# Shaping a nanobody against a Caulobacter UPF0311 protein

The target is ASD47_22965, a UPF0311 family protein from Caulobacter. Its site combines strands bearing hydrophobic side chains with loops rich in lysine and aspartate. Every structure and binding effect here is a computed estimate, plausible perhaps, but never measured.

Target sequence: MFAVALGLATPVAAQAPADTAPTRLVFEEVVTMGPTQIIGDTPLGRRQRMPITGGTFKGEKLAGRVLPGADWQLVRADGTITINAEYMIETDDKVQIHVHNVGIVRLPKKDGDKFYMWAAPTFEAPIGRYDWLNQAIFVSKVEAAGDKDHPAARILIYQVD

Starting nanobody, 118 residues: QVQLQESGGGLVQAGGSLRLSCAASAADISYYNMGWYRQAPGKERAAAAAAYKSGSTLAADSVKGRFTISRDNAKNTVYLQMNSLKPEDTAVYYCAAWHIFISDEAYWGQGTQVTVSS

Predicted structure:
């Protein structure tokens, strides 16, 4: 007499992905801006260029200064602004690194909301001390850091682990 | 802090016109981009027109050719001229001021109701 036990398979708990991706802050920039240069309406939207005039950056593994460049912004038909910034940074030990930061700015839709200003920078560093910048994915939070006479952005660079 | 006060809303028949005004105080609008947003019942607030600090303007496709934004920096005031009004233009209209490298937030007026009857 063999009773076949109906084995309830212990369900392998369905692995829900984590609600958040692991990131850590690696450095912060303060980037100074020049006056906006207007191209105007194009088939892609309203094109404008915001000069990057300089700035500084600091983190645990690197620090230095921001070199001149530009943000080639697009105001899309829905009011979304795209960030498309290219510039160099120079470390205190005189290594130059190319930065290309592409992102989205959404205007707030109600009182008390902040701008959504996030981007995904890529880096091209020479092989050596800063090669770790070539080997990871990054995201950045962009914040206002200036005033009416001296427009500036704070950029928090997070590494995705 | 920029403080904004809208005026000029009301009830109007389709095909009619209204002119909205937005008076600013506590700041000089010449440092800011200015715009008009609208919120129809059951919808999100959406941009209708903008008058940028640079002097350029933008209008949403749904209102292009019918709505004209202008700014008078000397009077610290922004206007929205609304022509050929349609029932679908019925909304609360909000004035806004912003500059993403001066502040993380936009400044908003309290809104003014525009109702377009058929």
């Amino acid at each position: 007499m063999f009773a076949v036990a109906l084995g309830l398979a212990t369900p392998v708990a369905a692995q829900a992905p984590a609600d958040t991706a692991p990131t850590r802050l690696v450095f912060e920039e303060v980037v100074t801006m020049g006056p906006t240069q207007i191209i105007g309406d194009t088939p892609l939207g309203r094109r404008q260029r915001m000069p990057i005039t300089g700035g500084t950056f600091k983190g645990e593994k690197l620090a230095g200064r921001v070199l001149p460049g530009a943000d080639w912004q697009l105001v899309r038909a829905d009011g979304t602004i795209t960030i498309n910034a290219e510039y160099m940074i120079e470390t205190d030990d005189k290594v130059q690194i190319h930065v290309h930061n592409v992102g989205i700015v959404r205007l707030p839709k109600k009182d008390g909301d902040k701008f959504y200003m996030w981007a995904a920078p890529t880096f091209e560093a020479p092989i050596g001390r800063y090669d770790w910048l070539n080997q990871a994915i990054f995201v950045s939070k962009v914040e206002a850091a200036g005033d009416k006479d001296h427009p500036a952005a704070r950029i928090l660079i997070y590494q995705v682990d | 802090q920029v403080q904004l006060q809208e005026s000029g809303g009301g009830l109007v028949q389709a095909g009619g016109s209204l002119r909205l005004s937005c008076a600013a105080s506590a700041a000089d609008i010449s440092y800011y981009n200015m715009g008009w947003y609208r919120q129809a019942p059951g919808k999100e607030r959406a941009a209708a027109a903008a008058a940028y600090k640079s002097g350029s303007t933008l209008a949403a496709d749904s209102v292009k050719g019918r709505f004209t934004i202008s700014r008078d920096n000397a009077k610290n005031t922004v206007y929205l001229q609304m022509n050929s009004l349609k029932p679908e233009d019925t909304a609360v209209y909000y004035c806004a001021a912003w500059h993403i490298f001066i502040s993380d937030e936009a400044y908003w007026g309290q809104g003014t109701q525009v109702t377009v009857s058929s």

Numbering runs sequentially along each chain, without an antibody scheme. The nanobody's CDR3 loop makes most of the starting contacts, joined by CDR1, CDR2 and the framework. Each design modifies the incumbent, the best nanobody so far, and is compared with it.

1. What does Ser103Gly do in CDR3? Prediction: it is damaging. The binder's serine only brushes target Phe115 and Ala144, yet with glycine the model cannot place the nanobody reliably. Such light contacts hardly explain the loss; glycine may make the loop too flexible. Ser103 stays.

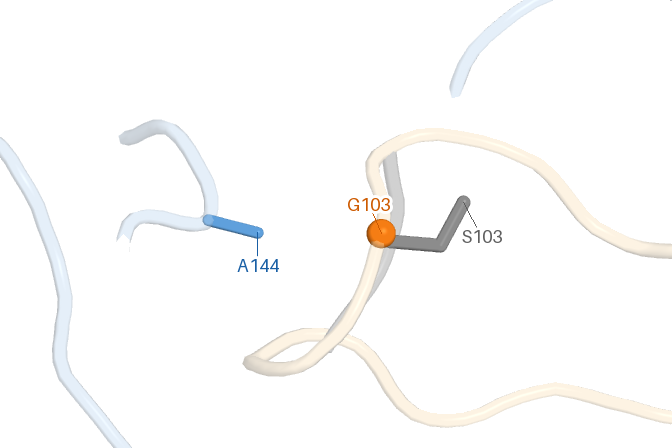
Ser103Gly beside target Ala144, with the old side chain in gray, the new residue in orange and the target in blue. Only one of the repeated predictions is pictured each time, with dashes for its possible hydrogen bonds; a bond that most other predictions lack is treated as absent in the text.

2. How does Asp104Gly fare next door? Prediction: binding is diminished. The binder's aspartate rests against target Lys114, pairs backbone to backbone with Phe115 and hydrogen-bonds to the backbone of Ala144. Glycine leaves no convincing complex, suggesting that this side chain helps anchor the loop. Asp104 is retained.

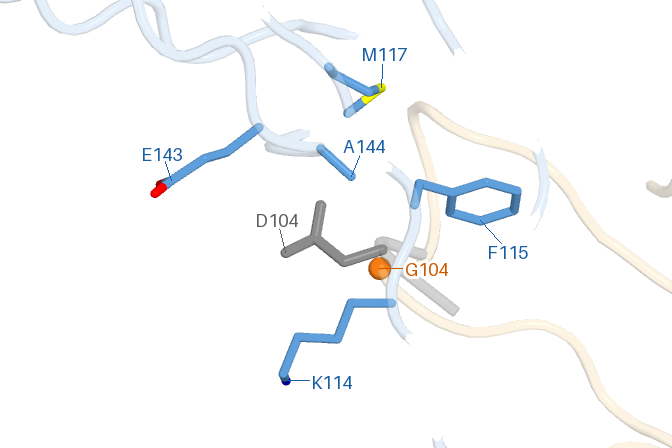
Asp104Gly with target Lys114, Phe115, Glu143 and Ala144.

3. What about Tyr52Lys + Asp104Tyr? Prediction: the nanobody is less likely to bind, by the model. Its Tyr52, in CDR2, only grazes target Val75, while Asp104 makes the hydrogen bonds just described. The new placement is uncertain, and either replacement could be responsible. Neither is kept.

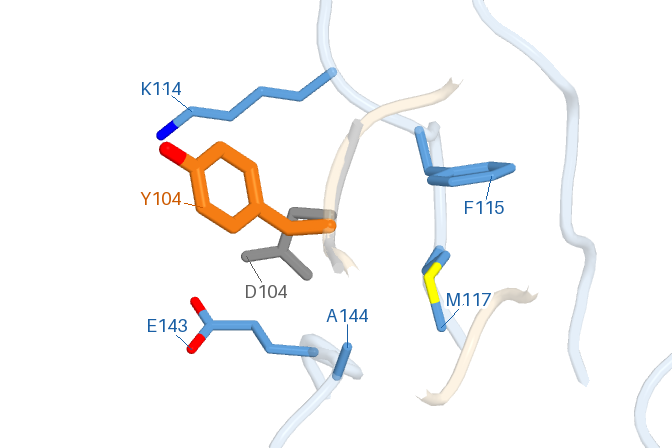
Asp104Tyr with target Lys114, Phe115, Glu143 and Ala144.

4. How does CDR3 respond to Phe101Lys + Ile102Leu? Prediction: affinity is much lower. The binder's Phe101 sits in a hydrophobic pocket of target Met33, Met50, Pro151, Ala152 and Ala153, and its Ile102 lies against Asp147 and Lys148. The new design has no dependable binding position. A charge in that pocket is the likelier culprit, though the pair cannot be separated. Both are dropped.

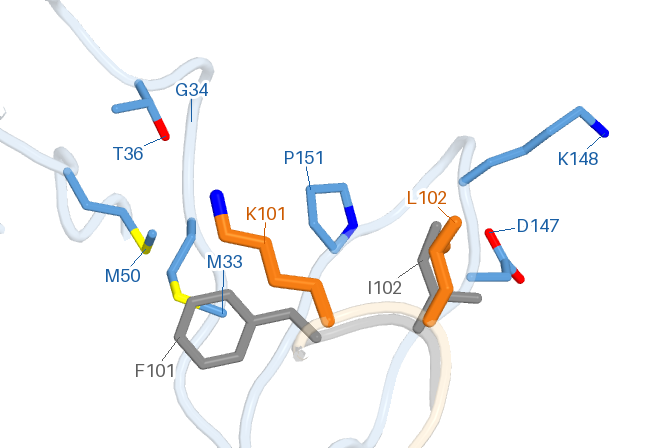
Phe101Lys + Ile102Leu near target Met33, Met50, Asp147, Lys148 and Pro151.

5. What comes of Tyr52Trp + Ile102Gly? Prediction: the pair is tolerated, with little change. The larger Trp52 makes fuller contact with target Val75, while Gly102 only skims Ala144 and Gly146 through Lys148. The binder's His99 also comes to rest against target Lys148. Gains and losses may cancel, and the incumbent stands.

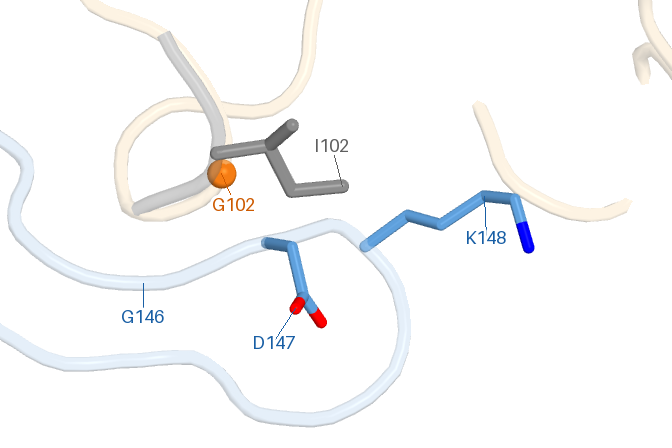
Ile102Gly beside target Gly146, Asp147 and Lys148.

6. Does Ser103Glu change anything? Prediction: binding stays about level. Like serine, the glutamate makes only glancing contact with target Phe115 and Ala144. The position appears to have room for a long, charged side chain without gaining from it, so serine remains.

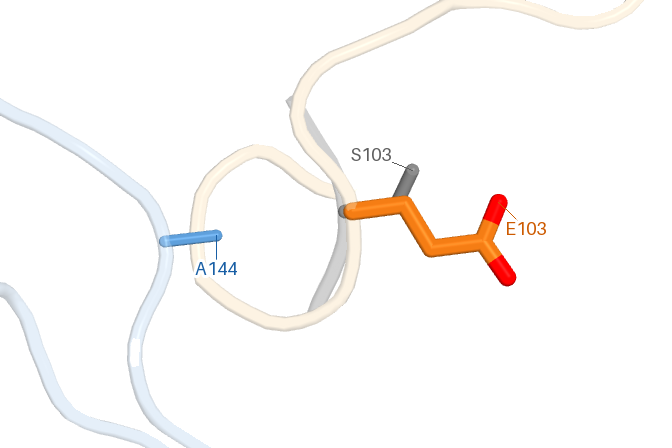
Ser103Glu beside target Ala144.

7. Where does Phe101Leu + Asp104Asn lead? Prediction: the pair boosts binding. Leucine touches the same pocket residues as phenylalanine and keeps the backbone hydrogen bond to target Gly146. Asparagine preserves aspartate's contacts and adds target Glu143, perhaps because a neutral amide avoids repelling that acid. This comparison cannot divide the credit. Both replacements enter the incumbent.

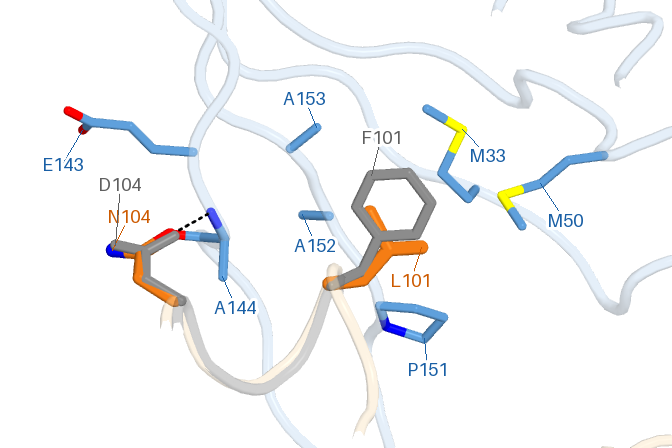
Phe101Leu + Asp104Asn with target Met33, Met50, Glu143, Ala144 and Pro151.

8. How does Tyr52Asp + Leu101Val compare? Prediction: affinity is lower. Asp52 trades a faint contact with target Val75 for a salt bridge to Arg46, but the shorter Val101 no longer reaches Met50 or Ala153. The binder's Ser54 also leaves target Ile38 and its Glu105 leaves Lys114, although its Asn104 settles against Ala144. An underfilled pocket may outweigh the salt bridge. The incumbent is unchanged.

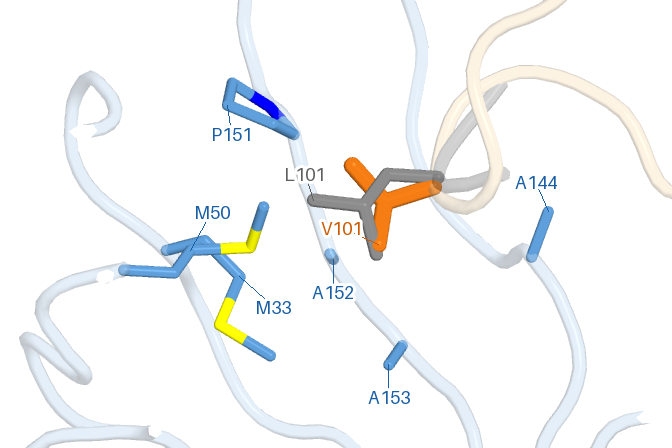
Leu101Val among target Met33, Met50, Pro151, Ala152 and Ala153.

9. What does Ser54Glu do in CDR2? Prediction: it is advantageous. Both side chains lie against target Ile38, and the binder's framework Arg45 gains a contact with target Lys109. Glutamate's longer stem might cover the isoleucine better, but the contacts offer no clear explanation. Glu54 is carried forward.

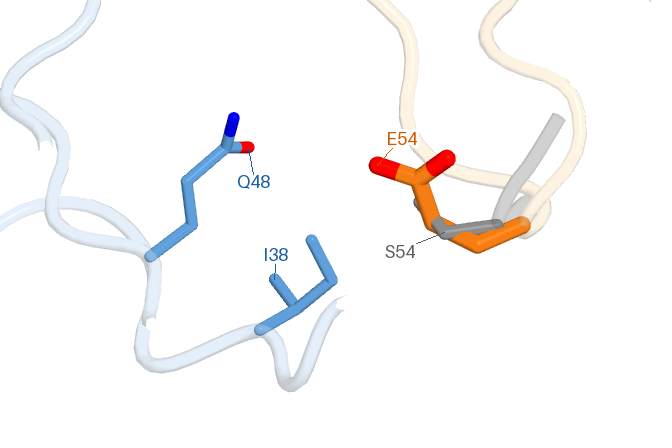
Ser54Glu near target Ile38 and Gln48.

10. And Ile102Tyr? Prediction: the nanobody is more likely to bind, by the model. Tyrosine has the same target partners as isoleucine, Asp147 and Lys148. A flat ring with a polar tip plausibly suits this charged loop, since it can lie along a lysine's carbon chain while remaining partly exposed to water. Tyr102 joins the incumbent.

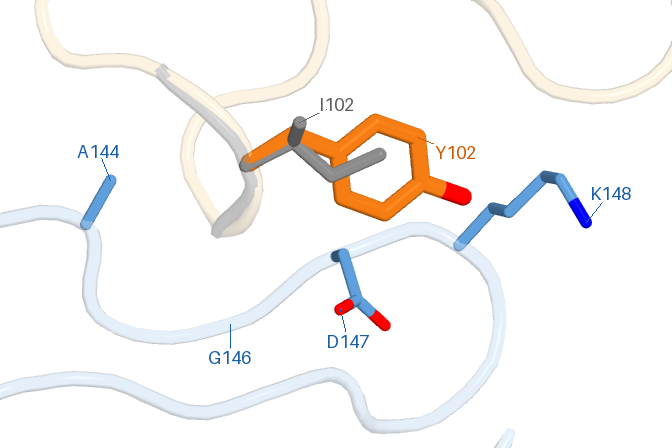
Ile102Tyr with target Gly146, Asp147 and Lys148.

11. What happens with Ile100Pro + Tyr102Ile? Prediction: the pair is damaging. The binder's Ile100 touches a hydrophobic patch of target Val105, Phe115 and Met117, and proline loses Val105. Ile102 keeps its partners but undoes the previous replacement, so proline cannot take all the blame. Elsewhere, the binder's Ala106 gains target Pro108 while its Asn104 loses Glu143. Neither replacement is adopted.

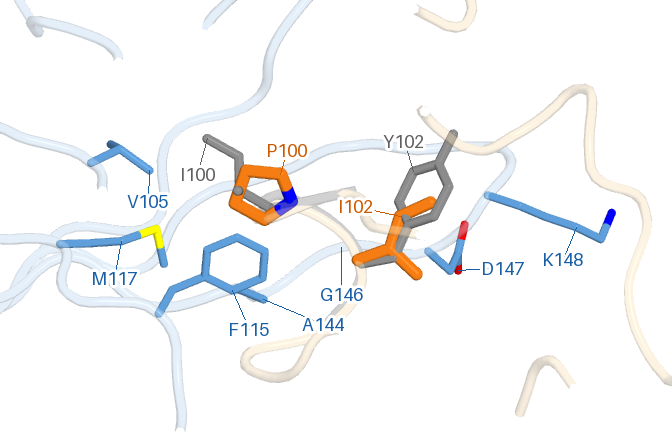
Ile100Pro + Tyr102Ile with target Val105, Phe115, Met117, Asp147 and Lys148.

12. What is the effect of Ile100Glu? Prediction: binding is sharply diminished. Glutamate abandons the hydrophobic patch and hydrogen-bonds to target Thr36, and the nanobody shifts. Its Tyr52, Glu54 and Ser56 now engage target Arg46, but its Tyr31, Arg45 and Thr57 lose their contacts with Lys148, Lys109 and Arg46, respectively. Burying a charge in the patch is probably too costly. Ile100 stays.

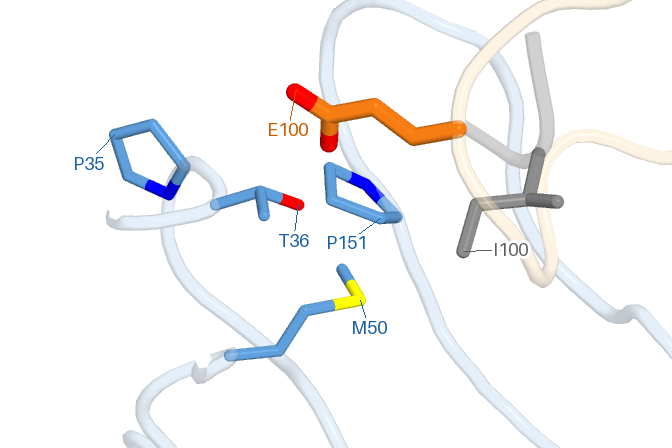
Ile100Glu near target Pro35, Thr36, Met50 and Pro151, with the old binder laid onto the new pose.

13. How does Trp98Phe + Asn104Tyr perform? Prediction: affinity is far lower. Phe98 still touches target Leu107 and Phe115, though with a smaller ring. Tyr104 keeps asparagine's neighbors and the backbone pairing with Phe115, but presses against Ala144 instead of hydrogen-bonding to it. The binder's Leu58 also loses target Ala77. The missing bond may matter, though neither replacement is isolated. Both are discarded.

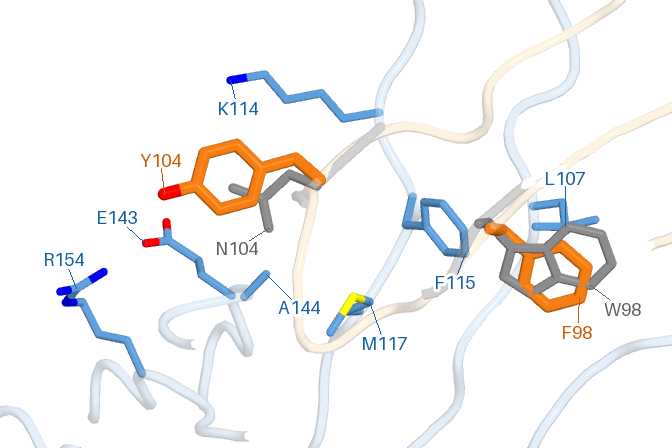
Trp98Phe + Asn104Tyr with target Leu107, Lys114, Phe115, Glu143 and Ala144.

14. What if Leu101Phe restores the starting residue? Prediction: the nanobody is less likely to bind, by the model. The pocket partners and the bond to target Gly146 are unchanged, so the difference may lie in shape, with leucine fitting more comfortably than a rigid ring. This single replacement shows that Leu101 contributes in its own right in the incumbent, where it remains.

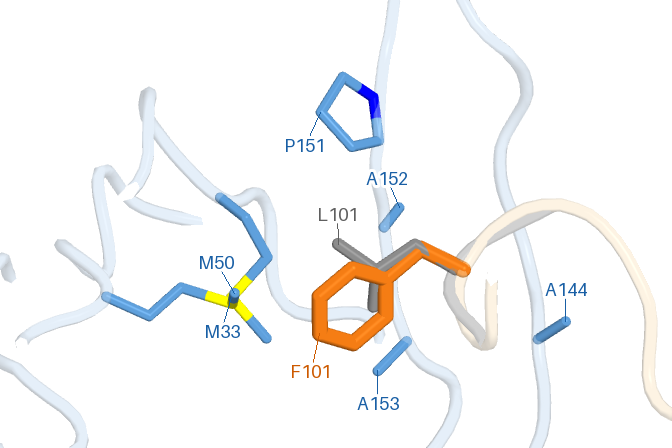
Leu101Phe among target Met33, Met50, Pro151, Ala152 and Ala153.

15. What does Ile100Phe do? Prediction: it is tolerated, leaving affinity much the same. The ring keeps target Val105 and Met117, gives up Phe115 and reaches Met50 and Ile81. This patch seems to accept different large hydrophobic shapes. With no clear gain, isoleucine is kept.

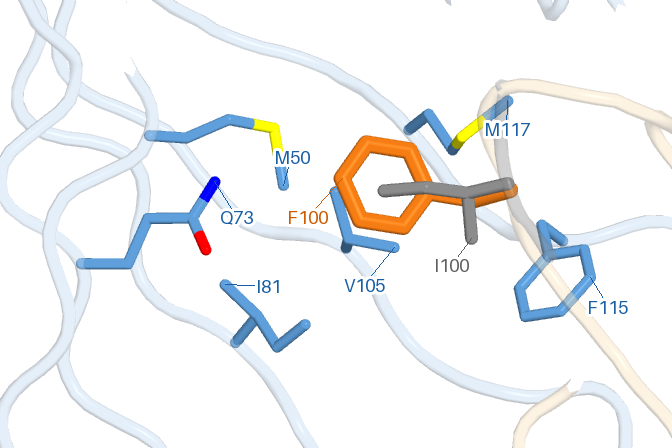
Ile100Phe with target Met50, Ile81, Val105, Phe115 and Met117.

16. How does Ser103Val fare? Prediction: it diminishes binding. Valine brushes target Phe115 and Ala144 just as serine does, but the binder's Asn104 loses Glu143. At target Arg46, a hydrogen bond from the binder's Ser56 replaces one from Thr57. Since glutamate is tolerated here and glycine is not, the position may govern loop shape, which valine's branching could disturb. Ser103 remains.

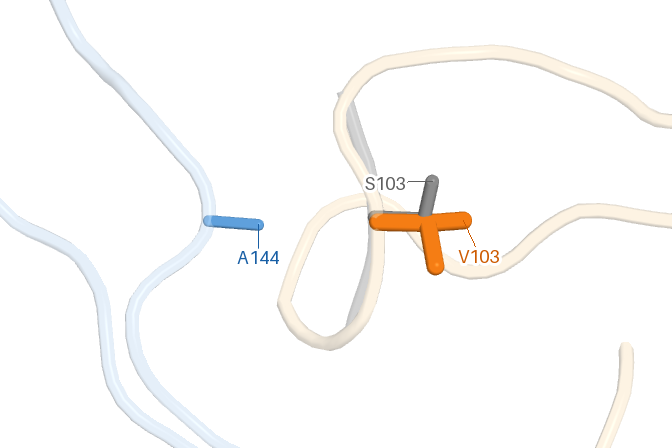
Ser103Val beside target Ala144.

The best nanobody overall is design 10, carrying Ser54Glu + Phe101Leu + Ile102Tyr + Asp104Asn. It is predicted to bind far better than the start, and the model is confident about its interface.

Final sequence: QVQLQESGGGLVQAGGSLRLSCAASAADISYYNMGWYRQAPGKERAAAAAAYKEGSTLAADSVKGRFTISRDNAKNTVYLQMNSLKPEDTAVYYCAAWHILYSNEAYWGQGTQVTVSS

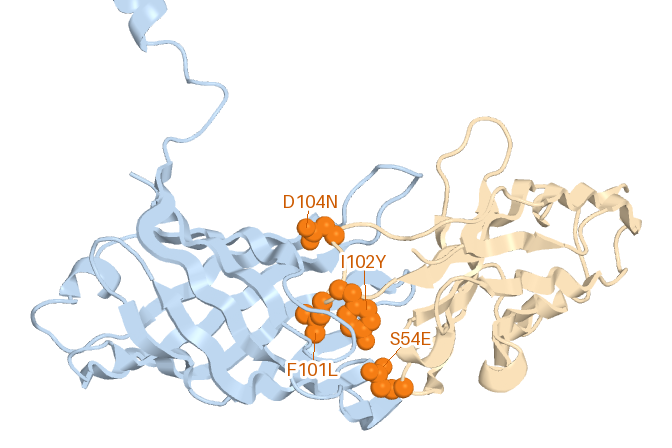
The whole final complex, with the target in pale blue, the binder in pale orange and the side chains that differ from the start as orange spheres.

For this target, the predictions favor a CDR3 with a hydrophobic center and well-matched polar neighbors. Binder position 100 suits isoleucine or phenylalanine against the patch around target Val105 and Met117. Position 101 suits leucine in the pocket lined by target Met33, Met50 and Pro151. Tyrosine is preferred at 102, along target Asp147 and Lys148, and serine or glutamate works at 103. At 104, a compact polar side chain that hydrogen-bonds to target Ala144 looks best, though asparagine's own share of the gain is unresolved.

Around this core, the favored design keeps Trp98 against target Leu107 and Phe115, places Glu54 beside target Ile38, and forms salt bridges from framework Glu44 and Arg45 to target Lys109 and Asp111. The predictions argue against glutamate at 100, glycine at 103 or 104, and valine at 103. Proline at 100, lysine or valine at 101 and tyrosine at 104 also look risky, although each appears only alongside another replacement.